User: The target is a DUF4864 domain-containing protein from Alphaproteobacteria: MQKINSFLKYSLIILFLSFKVEASVLSDKDEGDIINVVKLQLEAFQQDDFETAYSFASPIIKQIFKNADEFKRMVKSGYQAVYRPKSVNFGPVELIDGVPVLIVYLVDPDGIFVTATYTMQKQDNGEWLINGCILNKAVSDEI

The starting design is an 88-residue minibinder: SKIEEILELLKSVRESTKDPSIRIILHVIEKAIEAQRDNPHDEELLKKVIPLLRKGRKSKDPIELLQIIQQVSMILNRLGFGIEATAF

Modelled complex:
Amino acid sequence: MQKINSFLKYSLIILFLSFKVEASVLSDKDEGDIINVVKLQLEAFQQDDFETAYSFASPIIKQIFKNADEFKRMVKSGYQAVYRPKSVNFGPVELIDGVPVLIVYLVDPDGIFVTATYTMQKQDNGEWLINGCILNKAVSDEI
Amino acid sequence: SKIEEILELLKSVRESTKDPSIRIILHVIEKAIEAQRDNPHDEELLKKVIPLLRKGRKSKDPIELLQIIQQVSMILNRLGFGIEATAF
Repeated sequence: MQKINSFLKYSLIILFLSFKVEASVLSDKDEGDIINVVKLQLEAFQQDDFETAYSFASPIIKQIFKNADEFKRMVKSGYQAVYRPKSVNFGPVELIDGVPVLIVYLVDPDGIFVTATYTMQKQDNGEWLINGCILNKAVSDEI
Repeated sequence: SKIEEILELLKSVRESTKDPSIRIILHVIEKAIEAQRDNPHDEELLKKVIPLLRKGRKSKDPIELLQIIQQVSMILNRLGFGIEATAF
């Protein structure tokens, strides 16, 4: 009896500490939702639906690109691998430094392999938005 | 070298920012530069990165810092590092 009560007391302290740590832990639903957000943005680009694609950008991204037209110009001018990929393969979602990171393996329109690294941000309403993306592609071997 | 100065500045900016998403982006940029540090580069274009990174190190505004990173990534892409970093 006393031993069980002491274990429950320490379990409550551990559960409280686990709750603080768990705030940075991804569930299977979180991983699925994160993948779906990026998938839907990639699909929106293919339909030239930049209002929908822009809607997946986080608030800080929307302060940099003030509207969907600015966002469209940025994507079309330099981000062909996400705008018109020949191939899309979703990689893992990992928690890095408290940030969910999704890796997407792309092939751009010229057949070049591109790795997209997406940083994700959970909103107060529980929705996931894209807080950053960096593309890293193979350097062409030219003579 | 300018590449080594840029790598040191990138590390300094990454260590001075509290935004973990920005730290991840900067780390990817550092790795991309390291992978190609021995390739020939347009030195005049490369010099343009340094003042941007010095501004980024002093910045306390994550919006300003993301805009600086976007400008840096555009220059690095023109230099052939295969980097297209943006905040979207």

Where do they meet?

Reply: The binder's helix 2 lies against target strand residues including I96, V99, V101, T119 and I134. Its helix 4 meets the target's I60, Q63, I64 and F65, and its tail runs along the target's C133 to K137, near Y79. All structures and binding changes here come from a computational model of the interface, not from measurement. Each variant is compared with the parent, the best design so far.

User: What happens with S to N at position 21 and Q to W at position 70 of the binder?

Reply: S21 touches the target's T119 and hydrogen-bonds to N131, while Q70 rests on the target's F65. The variant scores above the parent and replaces it. N21 hydrogen-bonds to T119 and the N131 backbone, and W70 finds no steady partner here. The longer amide may suit this polar spot, though neither substitution is tested alone.

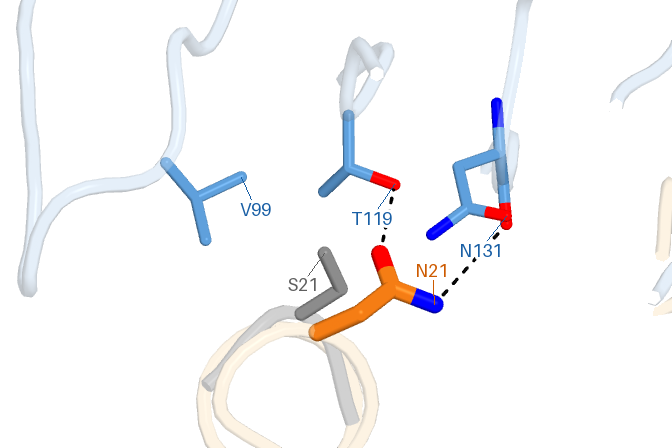
S to N at binder position 21 near V99, T119 and N131, with the old side chain gray, the new one orange and target residues blue. Throughout, dashed lines are the polar contacts of just the one model drawn; the description keeps to bonds found in a majority of the models.

User: And I to N at position 63?

Reply: The binder's I63 sits against the target's I60 and Q63. Computed binding goes down sharply. N63 hydrogen-bonds to Q63 but leaves I60, so a polar bond seems a poor trade for hydrophobic contact.

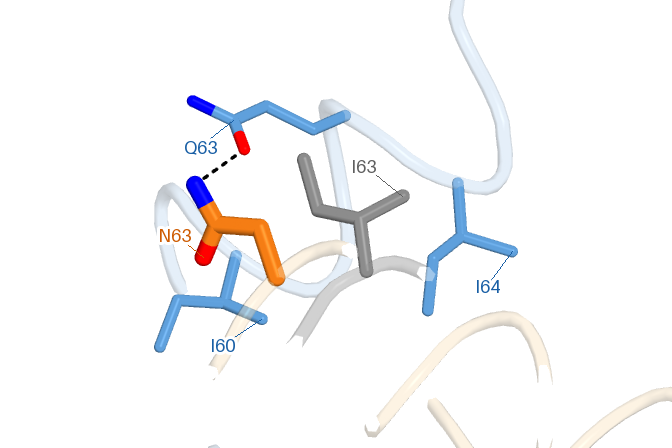
I to N at position 63, with target I60, Q63 and I64.

User: How about P to I at position 62 with E to V at position 84?

Reply: P62 touches the target's I60. E84 lies on the target's G78 and Y79, its backbone bonded to L135. The pair is predicted to be tolerated, with no real gain, so the parent stays. I62 still meets I60, and V84 keeps Y79 and the backbone bond, which may matter more than the side chain.

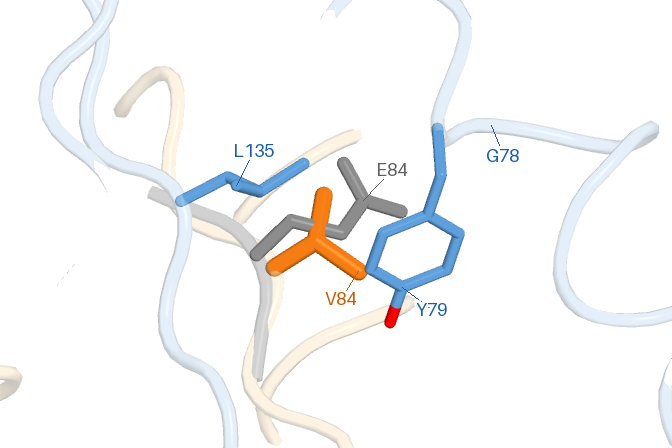
E to V at position 84, with target G78, Y79 and L135.

User: What about I to F at position 63 and A to M at position 87?

Reply: I63 contacts the target's I60 and Q63, and A87 nestles against the target's Y79 and C133, its backbone bonded to Y79. This variant is less likely to bind, by the model. F63 loses I60, M87 shifts to I134, and binder residues 85 and 87 both lose their bonds to Y79. Either replacement may be too bulky.

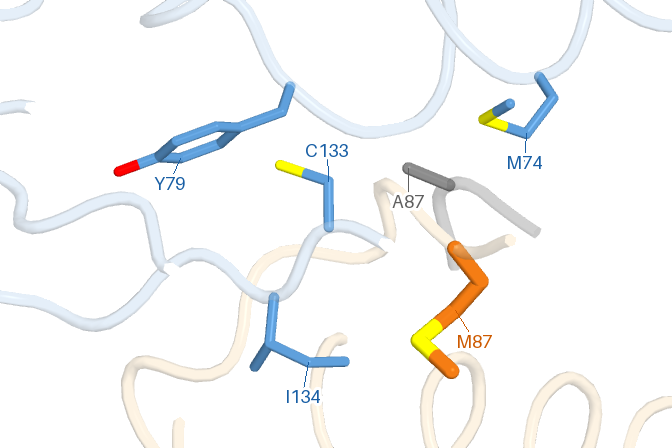
A to M at position 87, with target M74, Y79, C133 and I134.

User: And I to Y at position 24 with L to Y at position 66?

Reply: I24 sits among the target's I96, V99, V101 and T119, and L66 covers the target's I60 and I64. The pair is predicted to diminish binding. Y24 trades V99 for T117, while Y66 adds I61. Despite that extra reach, rigid rings with hydroxyls may fit these largely aliphatic patches poorly.

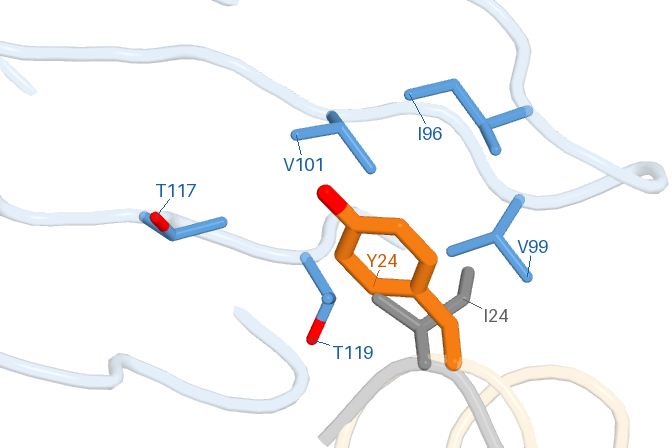
I to Y at position 24, with target I96, V99, V101, T117 and T119.

User: Consider Q to R at position 36, E to R at position 84 and T to V at position 86.

Reply: On the target, Q36 touches V139, E84 meets G78, Y79 and L135, and T86 lies on M74 and Y79, its backbone bonded to Y79. Computed binding goes up, making this the parent. R36 bonds to the K137 backbone, and R84 keeps Y79 and L135. V86 retains its packing and now pairs with the C133 backbone. Valine favors extended chains and may help the tail lie along the strand, but its share cannot be separated.

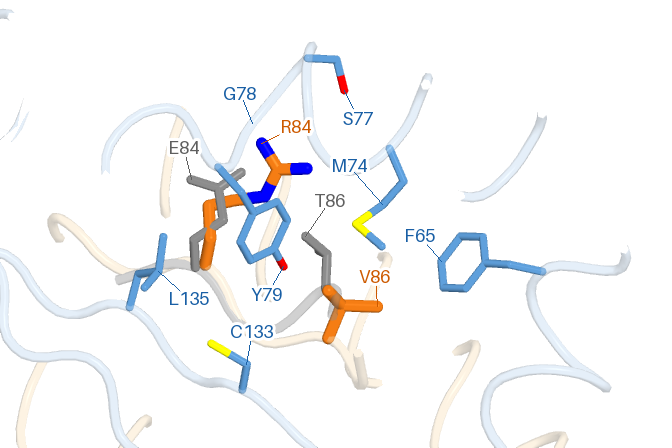
E to R at position 84 and T to V at position 86, with target M74, G78, Y79, C133 and L135.

User: What of R to Q at position 36 with I to V at position 83?

Reply: R36 bonds to the target's K137 backbone, and I83 leans on the target's I134. The variant scores level with the parent, which is kept. Q36 returns to V139, V83 only grazes the strand, and the binder's A85 regains a backbone bond to Y79. Arginine therefore seems dispensable at 36, unless the effects cancel.

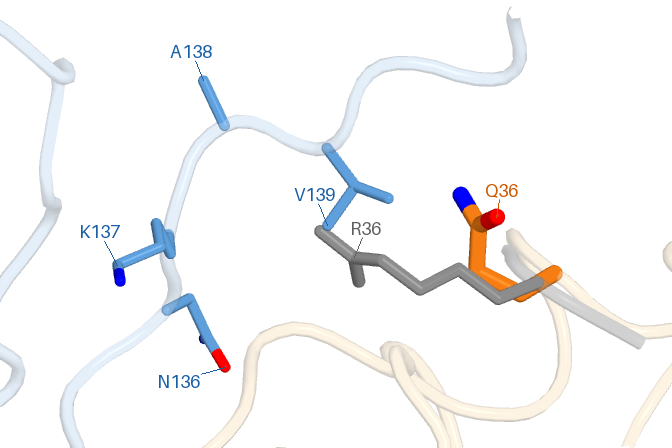
R to Q at position 36, with target N136, K137 and V139.

User: And N to W at position 21 with R to V at position 36?

Reply: N21 hydrogen-bonds to the target's T119 and N131, and R36 to its K137. The combination is predicted to be very damaging. W21 spreads across I60, V99, T119 and N131 without those bonds, and V36 has no stable contact. Added surface apparently cannot replace the polar links.

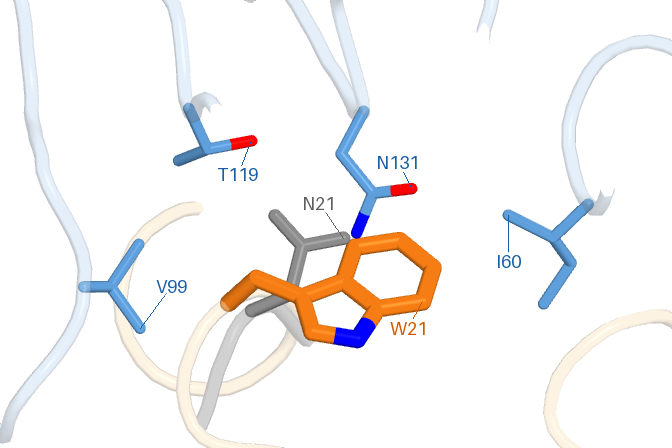
N to W at position 21, with target I60, V99, T119 and N131.

User: What does F to A at position 88 do?

Reply: F88 packs among the target's F71, M74, V75, Y79, V82, I130 and C133. The substitution is predicted to boost binding and is carried forward. A88 keeps Y79 and C133, and its backbone bonds to Q41. The backbones of binder A85 and A87 gain bonds to Y79, and R36 reaches N136. Removing the ring probably lets the tail settle, outweighing the lost packing.

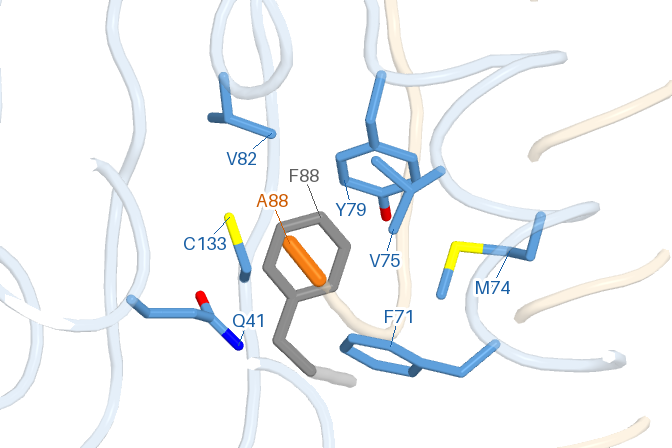
F to A at position 88, with target Q41, F71, M74, Y79 and C133.

User: How about I to N at position 25, R to P at position 36 and A to P at position 87?

Reply: On the target, I25 touches I134, R36 bonds to N136 and K137, and A87 meets I61 and F65 while bonding to Y79. The variant scores far below the parent. N25 puts a polar group against I134, P36 loses contact, and P87 keeps its packing but not the bond. Proline lacks a backbone NH and could also disturb helix 2, so all three are suspects.

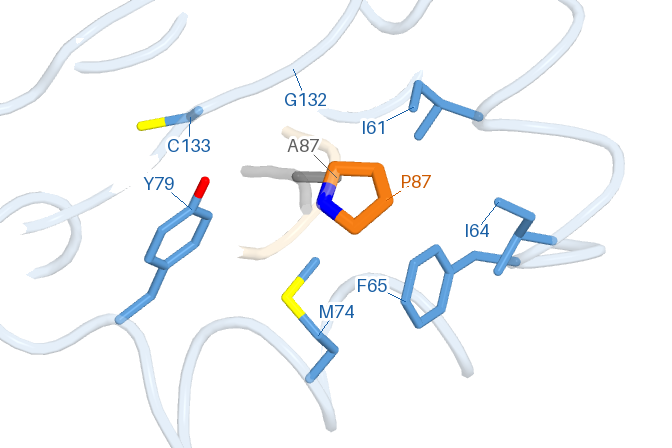
A to P at position 87, with target I61, F65 and Y79.

User: And N to R at position 39 with I to L at position 63?

Reply: N39 has no consistent partner, and I63 rests on the target's I60 and Q63. By the model, this variant is more likely to bind, and it becomes the parent. R39 touches V139 and forms a salt bridge with D141. L63 adds I64, although binder P62 and Q67 lose contacts. The charge pair, the better aliphatic fit or both could be responsible.

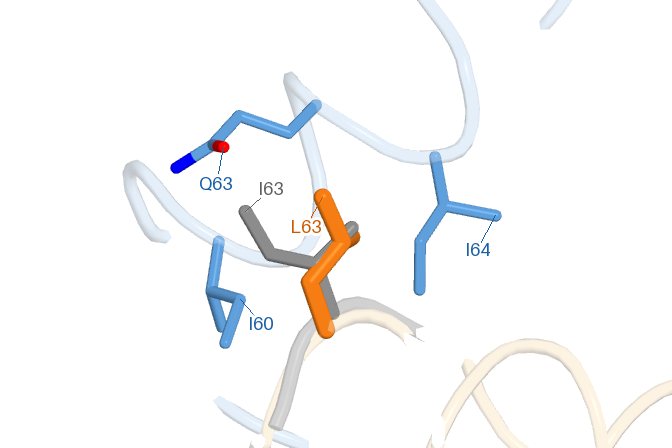
I to L at position 63, with target I60, Q63 and I64.

User: What about N to D at position 77 and A to G at position 85?

Reply: N77 makes no steady target contact, while A85 touches the target's I134 and bonds through its backbone to Y79. Computed binding hardly moves, and the parent stands. D77 also lacks a partner. G85 loses I134 but keeps the bond, suggesting the methyl group adds little.

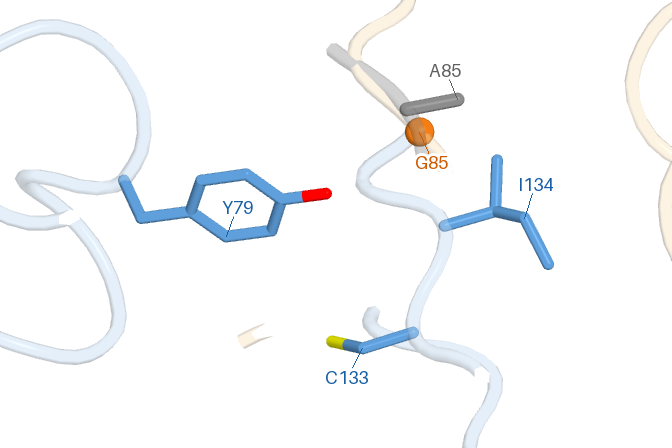
A to G at position 85, with target Y79, C133 and I134.

User: And I to L at position 24 with F to L at position 81?

Reply: I24 contacts the target's I96, V99, V101 and T119, whereas F81 merely brushes its N136, K137 and V139. The variant scores below the parent. L24 retains only V99, binder P20 leaves D97 and V99, and L81 remains marginal. Isoleucine's branching may fit this patch better, though position 81 could contribute.

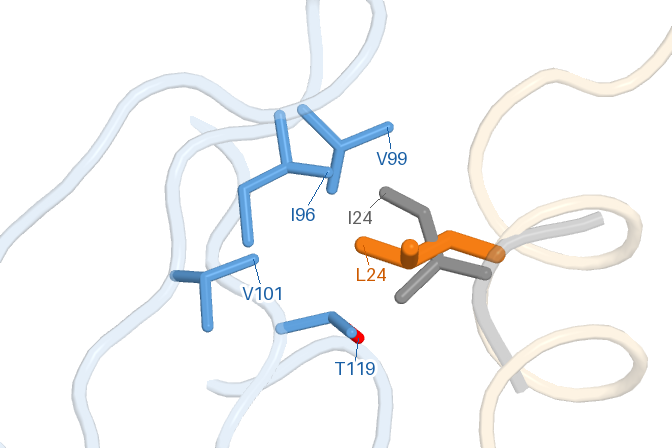
I to L at position 24, with target I96, V99, V101 and T119.

User: What if I to L at position 24 comes with A to D at position 85?

Reply: I24 fills that same patch, and A85 meets the target's I134 and Y79. Computed binding goes down steeply. No reliable bound arrangement emerges, so contacts cannot explain it. A charge beside I134 might compound a poor leucine fit.

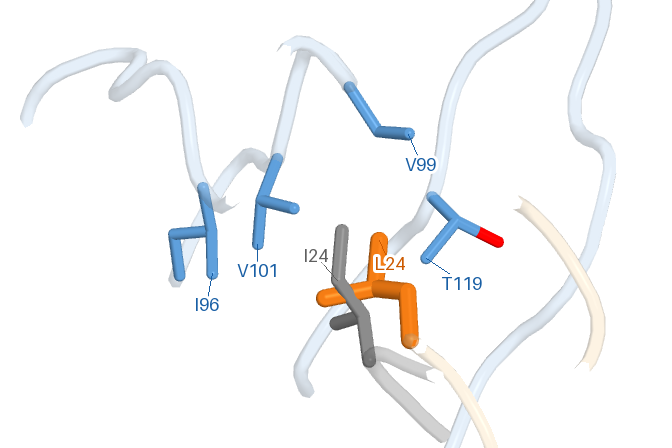
I to L at position 24, shown against target I96, V99, V101 and T119.

User: How about P to W at position 20 and P to L at position 62?

Reply: P20 rests on the target's D97 and V99, and P62 just skims its I60. This variant is far less likely to bind, by the model. Its placement is too uncertain to read contacts from. Losing prolines that shape the helices, or crowding by tryptophan, are possible causes.

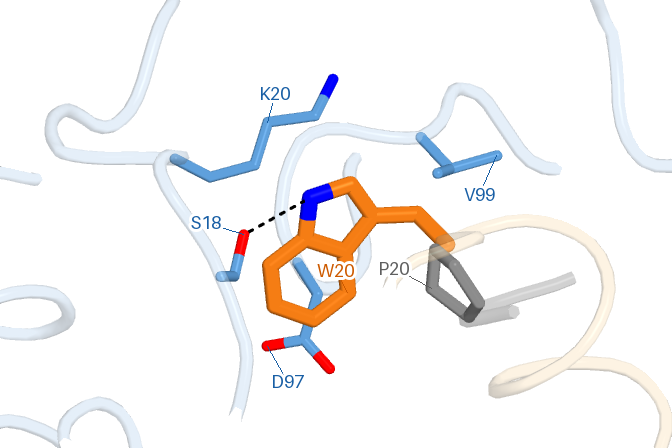
P to W at position 20, with target D97 and V99.

User: And I to F at position 24 with I to A at position 25?

Reply: I24 sits on the target's I96, V99, V101 and T119, and I25 on its I134. The pair is predicted to be strongly damaging. F24 swaps V99 for T117, and A25 scarcely reaches I134. Binder N21 loses its hydrogen bonds and P20 leaves D97, suggesting that helix 2 is displaced.

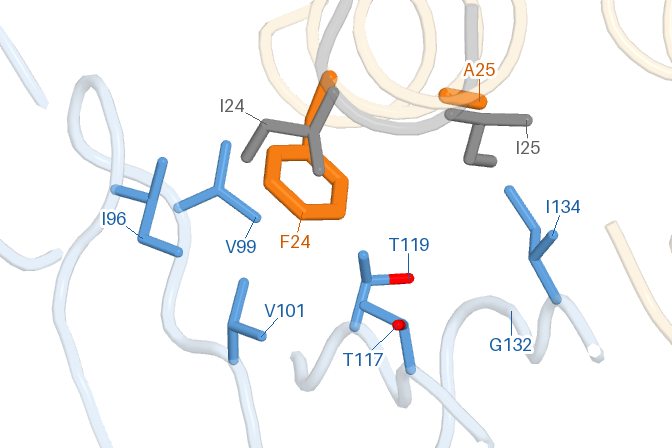
I to F at position 24 and I to A at position 25, with target I96, V99, V101, T117, T119 and I134.

User: Which design is best overall?

Reply: The variant that introduces R39 and L63, which also inherits N21, R36, W70, R84, V86 and A88. It scores far above the start, with a confidently predicted interface in which W70 does touch the target's F65. Its sequence is: SKIEEILELLKSVRESTKDPNIRIILHVIEKAIEARRDRPHDEELLKKVIPLLRKGRKSKDPLELLQIIWQVSMILNRLGFGIRAVAA

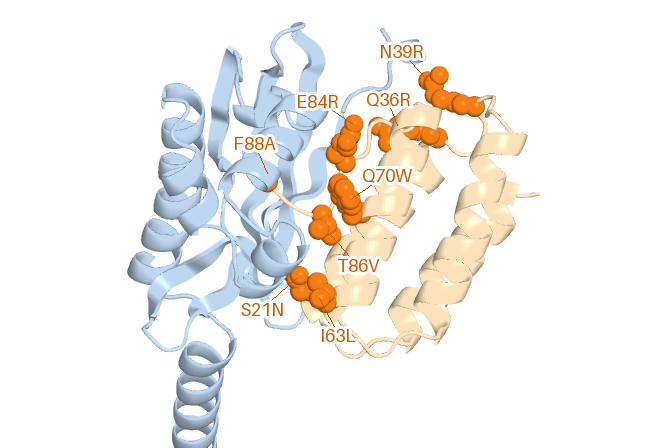
The final complex, with the target pale blue, the binder pale orange and side chains that differ from the start as orange spheres.

User: So what does this target want from a binder?

Reply: The predictions favor aliphatic side chains on its hydrophobic patches: isoleucine at binder position 24 against I96, V99 and V101, isoleucine at 25 against I134, and leucines at 63 and 66 against I60 and I64. They favor polar partners nearby, with asparagine at 21 for T119 and N131, arginine or glutamine at 36, and arginine at 39 for D141. The tail does best bonding through its backbone to the target's Y79, C133, L135 and K137, with valine at 86 and small residues at 85, 87 and 88, while 84 is permissive.

The clearest things to avoid are asparagine at 63 and phenylalanine at 88. Evidence from combined substitutions also argues against aromatics at 20, 21, 24, 63 and 66, leucine at 24, aspartate at 85, and proline at 36 or 87.